# Fitting a helical minibinder to HupF

This site on the hydrogenase assembly protein HupF posed a mixed chemical problem. Exposed leucine, methionine and phenylalanine side chains lay among carboxylates and open backbone groups, so a binder had to cover greasy surface without stranding polar atoms. All structures and outcomes here came from computation, with nothing measured at the bench.

Target sequence: MCLGIPGRIVEIVDDSFDIAKVEVSGVKRNVSITLVRAEGIAPGDWVLVHVGFAMSKINEQEAMETQKALKLMGDPYTDELAMFHKSQIE

Starting binder, 92 residues: HHFPPHNLSEKELKRMMFWINGYLKAAGMSLEAAEKRLERWISKVENRIKELESSPERGSPRVQQLIKDLKPLLQFLQASLSYVRYLKKKQQ

The binder's first helix lay against the target's N-terminus and helical region, its second crossed target Leu35 and Met55, and its third covered target Phe53. Each mutant was compared with the baseline, the best design up to that point.

## L38I and K44F

Making L38I and K44F together in helix 2 brought a large predicted loss. Binder Leu38 had rested on target Leu3, while binder Lys44 had formed a salt bridge to target Glu39 and a hydrogen bond to the Met55 backbone. The mutant could not be placed reliably, so its contacts offered no explanation.

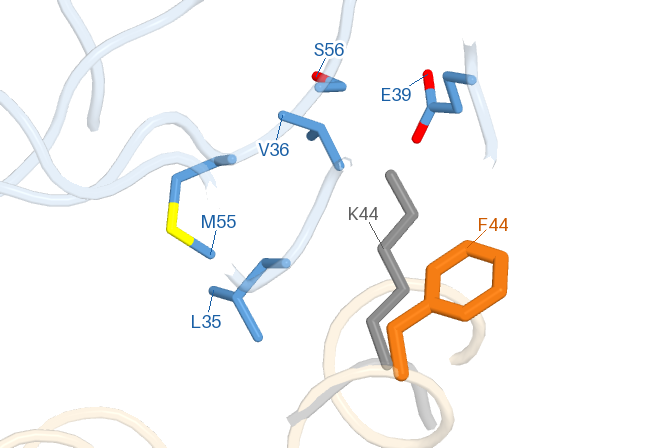
K44F overlaid on the earlier pose, with the old side chain gray, the new one orange, and target residues including Glu39 and Met55 blue. Only one of the repeated predictions is pictured each time, with dashes for its possible hydrogen bonds; the description keeps to bonds found in a majority of the models.

## K44M

K44M alone produced a predicted loss. Methionine lay against target Leu35 and Met55 but made neither of lysine's polar bonds, suggesting that nonpolar contact was a poor substitute for the ammonium group.

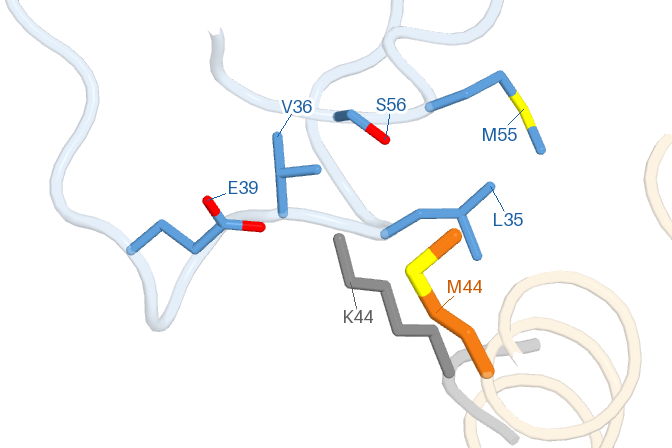
K44M beside target Leu35, Glu39 and Met55.

## A26M and L70K

A26M in helix 1 and L70K in helix 3 resulted in a large predicted loss. The binder shifted, and its residue 26 moved from target Met73 to Leu3. Binder Lys70 kept leucine's contact with target Phe53 but left Leu35, hydrogen-bonding to Ser32 and Thr34. Putting a charge on that nonpolar patch may have been costly, although neither replacement was tested alone.

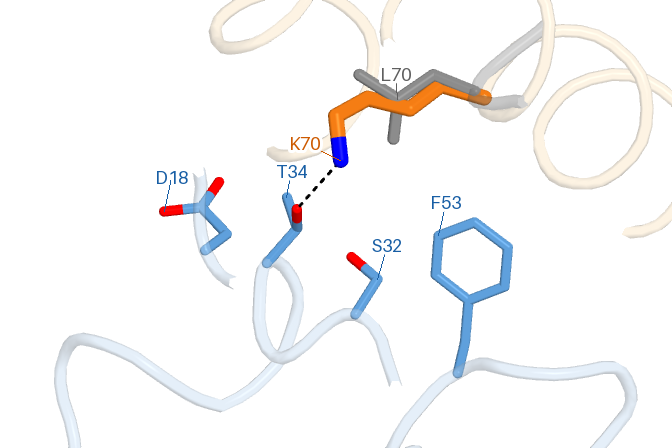
L70K near target Ser32, Thr34 and Phe53, with the old binder overlaid on the new pose.

## L66Q

The helix 3 replacement L66Q registered a predicted loss. Leucine had covered target Thr34 and Phe53, whereas glutamine only grazed Phe17, Asp18 and Thr34. It apparently surrendered packing without finding a firm polar partner.

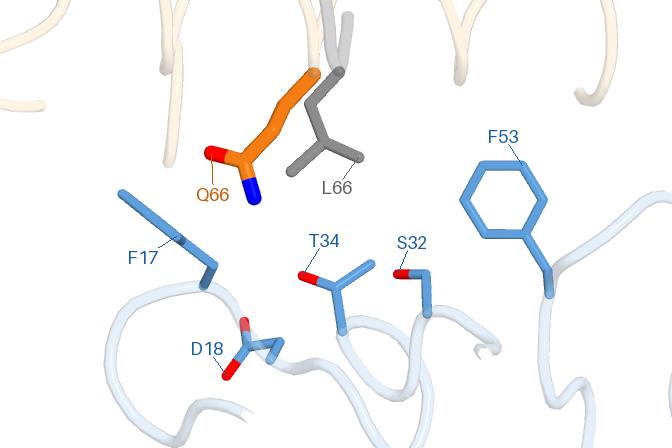
L66Q among target Phe17, Asp18, Thr34 and Phe53.

## S80E

S80E, farther along helix 3, gave a predicted gain and entered the baseline. Serine had had no consistent partner, but glutamate lay against target His50 and hydrogen-bonded to it. Its longer reach to the imidazole probably outweighed the looser packing at binder Leu66 and Asp69.

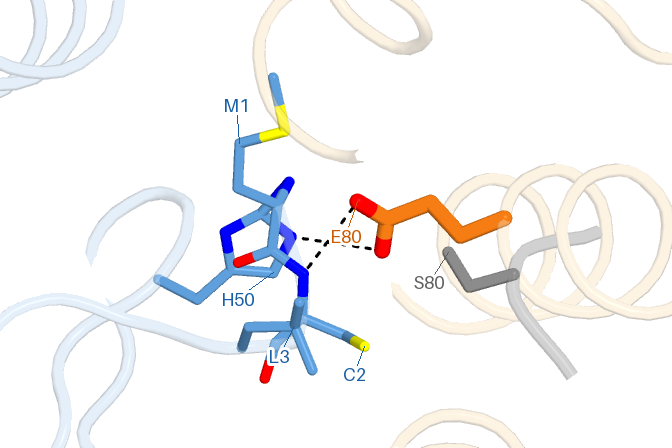
S80E beside target His50 and Cys2.

## D69L

With D69L in helix 3, the prediction was essentially unchanged. Leucine settled onto target Phe53, which aspartate had only brushed, but the extra hydrophobic contact brought no evident benefit. Binder Asp69 stayed.

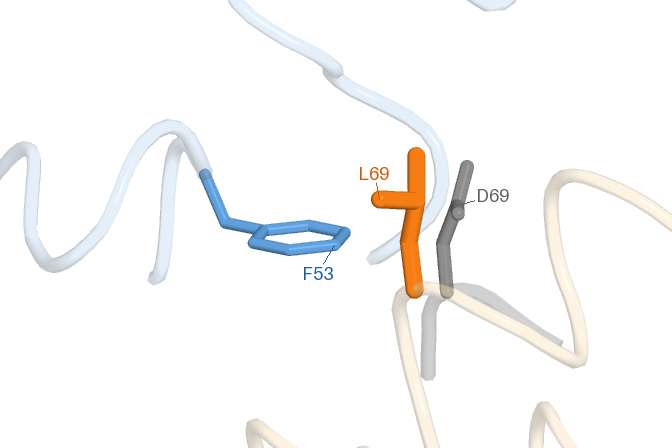
D69L beside target Phe53.

## L24A and L66K

Combining L24A in helix 1 with L66K yielded neither a predicted gain nor a loss, and the baseline stood. Binder residue 24 had no stable target contact in either form. Binder Leu66 had been only loosely engaged in this baseline, while lysine paired with target Asp18, bonded to the Ser16 backbone and leaned on Phe17. Those partners may explain why lysine was tolerated where glutamine had not been, though the backgrounds differed.

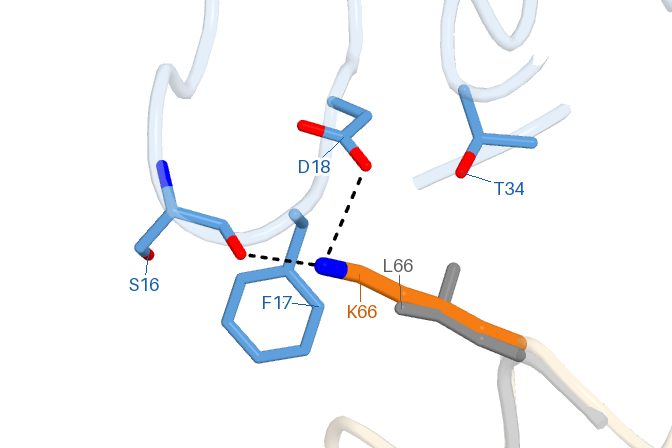
L66K near target Ser16, Phe17 and Asp18.

## Y23E and L73G

Y23E in helix 1 and L73G in helix 3 came out about level with the baseline and were not kept. Binder Tyr23 had engaged target Leu3 and Leu70, and binder Leu73 had covered target Val51, Phe53 and Met55. Both replacements made only glancing contact. The binder shifted, however, and new interactions, including a salt bridge from its Lys11 to target Asp79, may have compensated.

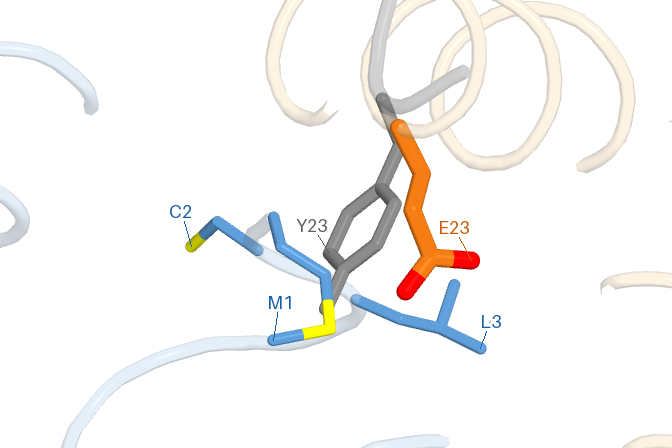
Y23E near target Met1, Cys2 and Leu3, with the old binder overlaid on the new pose.

## V45W and F76I

The mutant carrying V45W in helix 2 and F76I in helix 3 suffered a large predicted loss. Valine had touched target Leu35, while tryptophan also spread over Val51, Phe53 and Met55, and binder Leu73 lost its contact with Met55. Binder residue 76 stayed on target Val51. Crowding by the indole was a plausible cause, though not isolated.

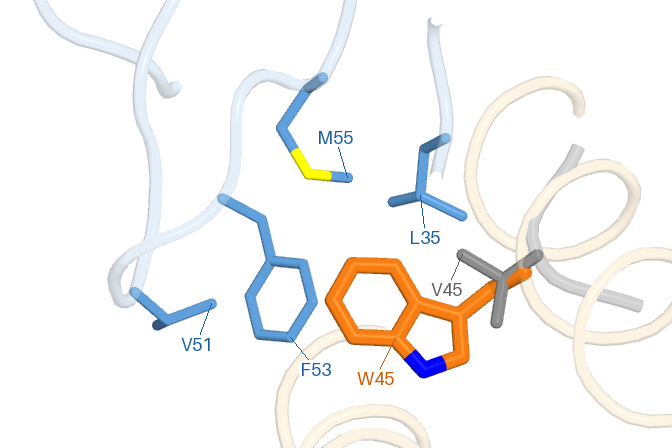
V45W against target Leu35, Val51, Phe53 and Met55.

## W41L and K44F

Pairing W41L with K44F in helix 2 led to a large predicted loss. Binder Trp41 had spanned target Leu3, Leu48 and Met55 and hydrogen-bonded to Ser56. In the shifted pose, leucine reached just Cys2 and Met55. Binder Phe44 kept contact with target Leu35 but lacked lysine's polar bonds, so both replacements could have contributed.

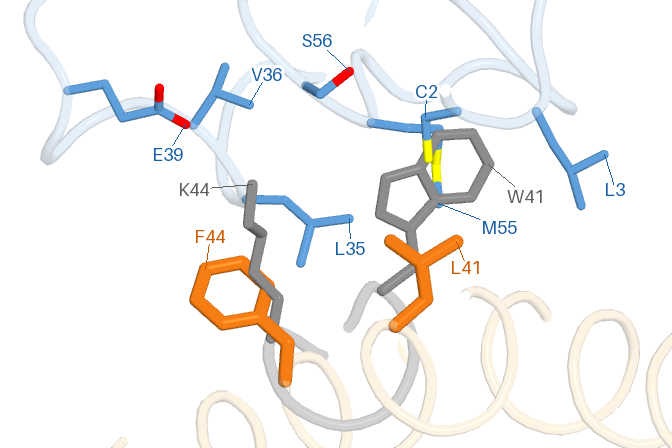
W41L and K44F with target Leu3, Leu35, Glu39, Met55 and Ser56.

## L38V

L38V made little predicted difference and was set aside. Leucine had no persistent target contact in this baseline, and valine merely skimmed target Leu3, consistent with a peripheral position.

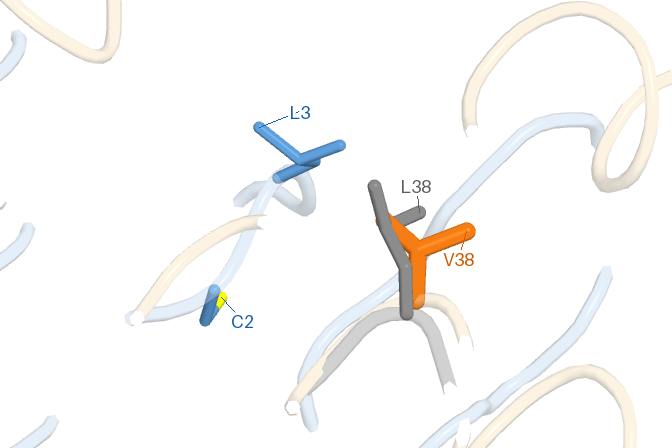
L38V near target Cys2 and Leu3.

## R48M and D69L

R48M in helix 2, together with D69L, incurred a predicted loss. Binder Arg48 had formed a salt bridge with target Asp18 and hydrogen bonds with Thr34, whereas methionine offered only packing against Thr34 and Leu35. Binder Leu69 again met target Phe53. Since D69L alone had been neutral, losing the guanidinium group was the likely cause.

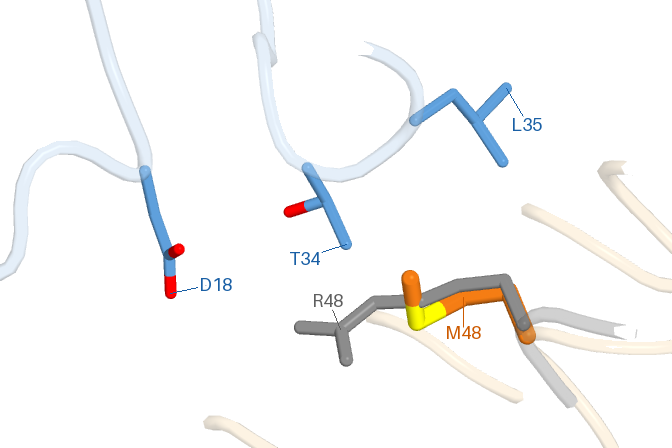
R48M beside target Asp18, Thr34 and Leu35.

## L38I and E80D

For L38I with E80D, the prediction held steady, and neither was adopted. Binder Ile38 picked up target Leu3, while the binder's shorter Asp80 scarcely reached target His50. Either the effects offset each other, or the hydrogen bond to His50 mattered less than S80E had suggested.

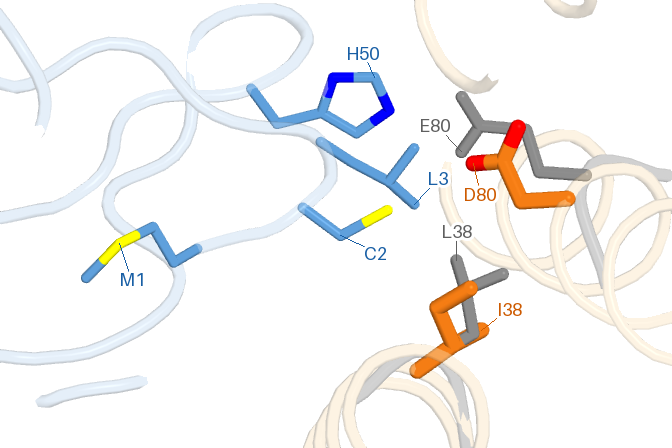
E80D and L38I with target Leu3 and His50.

## V45Y

On its own, V45Y caused a large predicted loss. Tyrosine reached target Met55 as well as Leu35, but binder Lys44 came off Leu35 and binder Arg48 lost its bond to the target's Thr34 backbone. As with tryptophan, a bulky ring here seemed to disturb its neighbours.

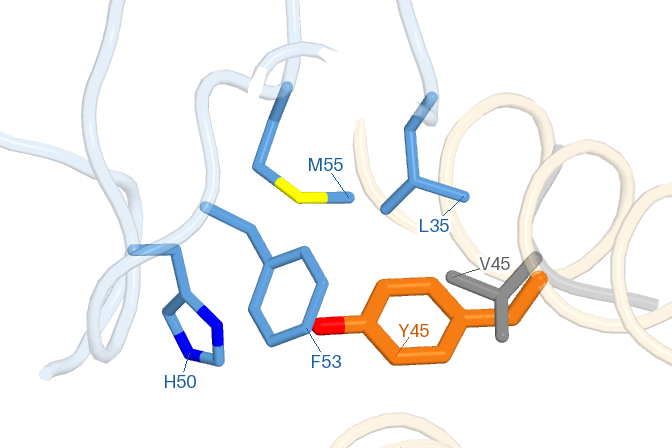
V45Y among target Leu35, His50, Phe53 and Met55.

## A27L and F76D

A27L in helix 1 and F76D in helix 3 delivered a predicted gain, and both joined the baseline. Alanine had hardly reached target Ala69, whereas leucine nestled against Thr66 and Ala69. Binder residue 76 gave up its packing on target Val51, and binder Leu24 gained contact with target Leu3. Better coverage of the target helix was a plausible reason, but the credit could not be assigned to either replacement.

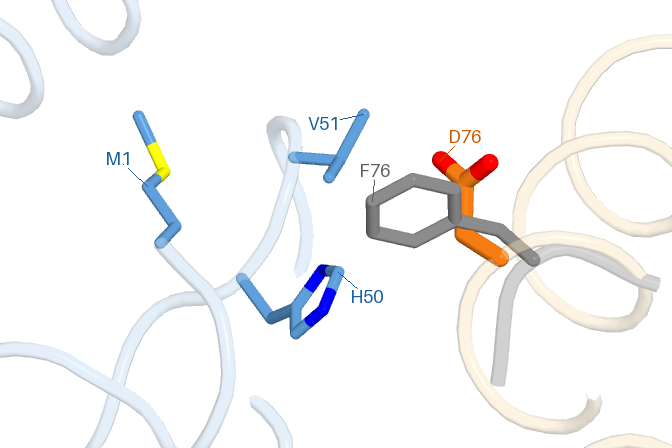
F76D near target Met1, His50 and Val51.

## W19M

W19M in helix 1 was roughly neutral in the prediction, so tryptophan stayed. Its ring had bridged the target's N-terminus and helical region and hydrogen-bonded to the Cys2 backbone. Methionine retained only packing with target Cys2, Pro76 and Glu80. The contacts did not explain why this cost so little.

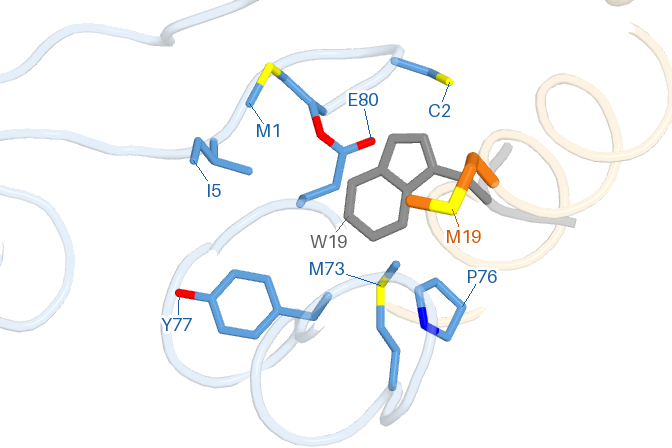
W19M among target Cys2, Met73, Pro76, Tyr77 and Glu80.

## The resulting design

The best design carried A27L, F76D and S80E. It showed a large predicted gain over the start, with a confidently modelled interface.

Final sequence: HHFPPHNLSEKELKRMMFWINGYLKALGMSLEAAEKRLERWISKVENRIKELESSPERGSPRVQQLIKDLKPLLQDLQAELSYVRYLKKKQQ

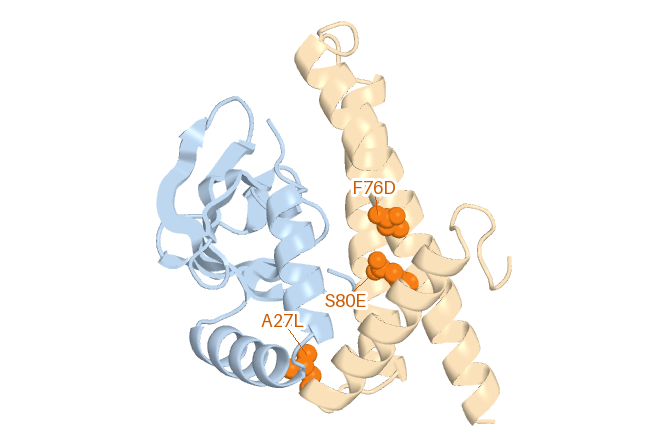
The final complex, with the target pale blue, the binder pale orange, and the A27L, F76D and S80E side chains as orange spheres.

## What HupF wanted from a binder

The predictions favored an interface carried by binder helix 2: lysine at 44 for target Glu39, arginine at 48 for target Asp18 and Thr34, and a compact valine at 45 against target Leu35. Paired replacements also supported keeping binder Trp41 and Leu70 on their nonpolar patches.

Around this core, the predictions favored an acidic residue at binder position 80 near target His50, and leucine at 27 combined with aspartate at 76. Binder position 66 appeared to need either packing or a firm polar partner. The predictions disfavored aromatic bulk at 45, nonpolar replacements at 44 or 48 and, less certainly, a charge at 70.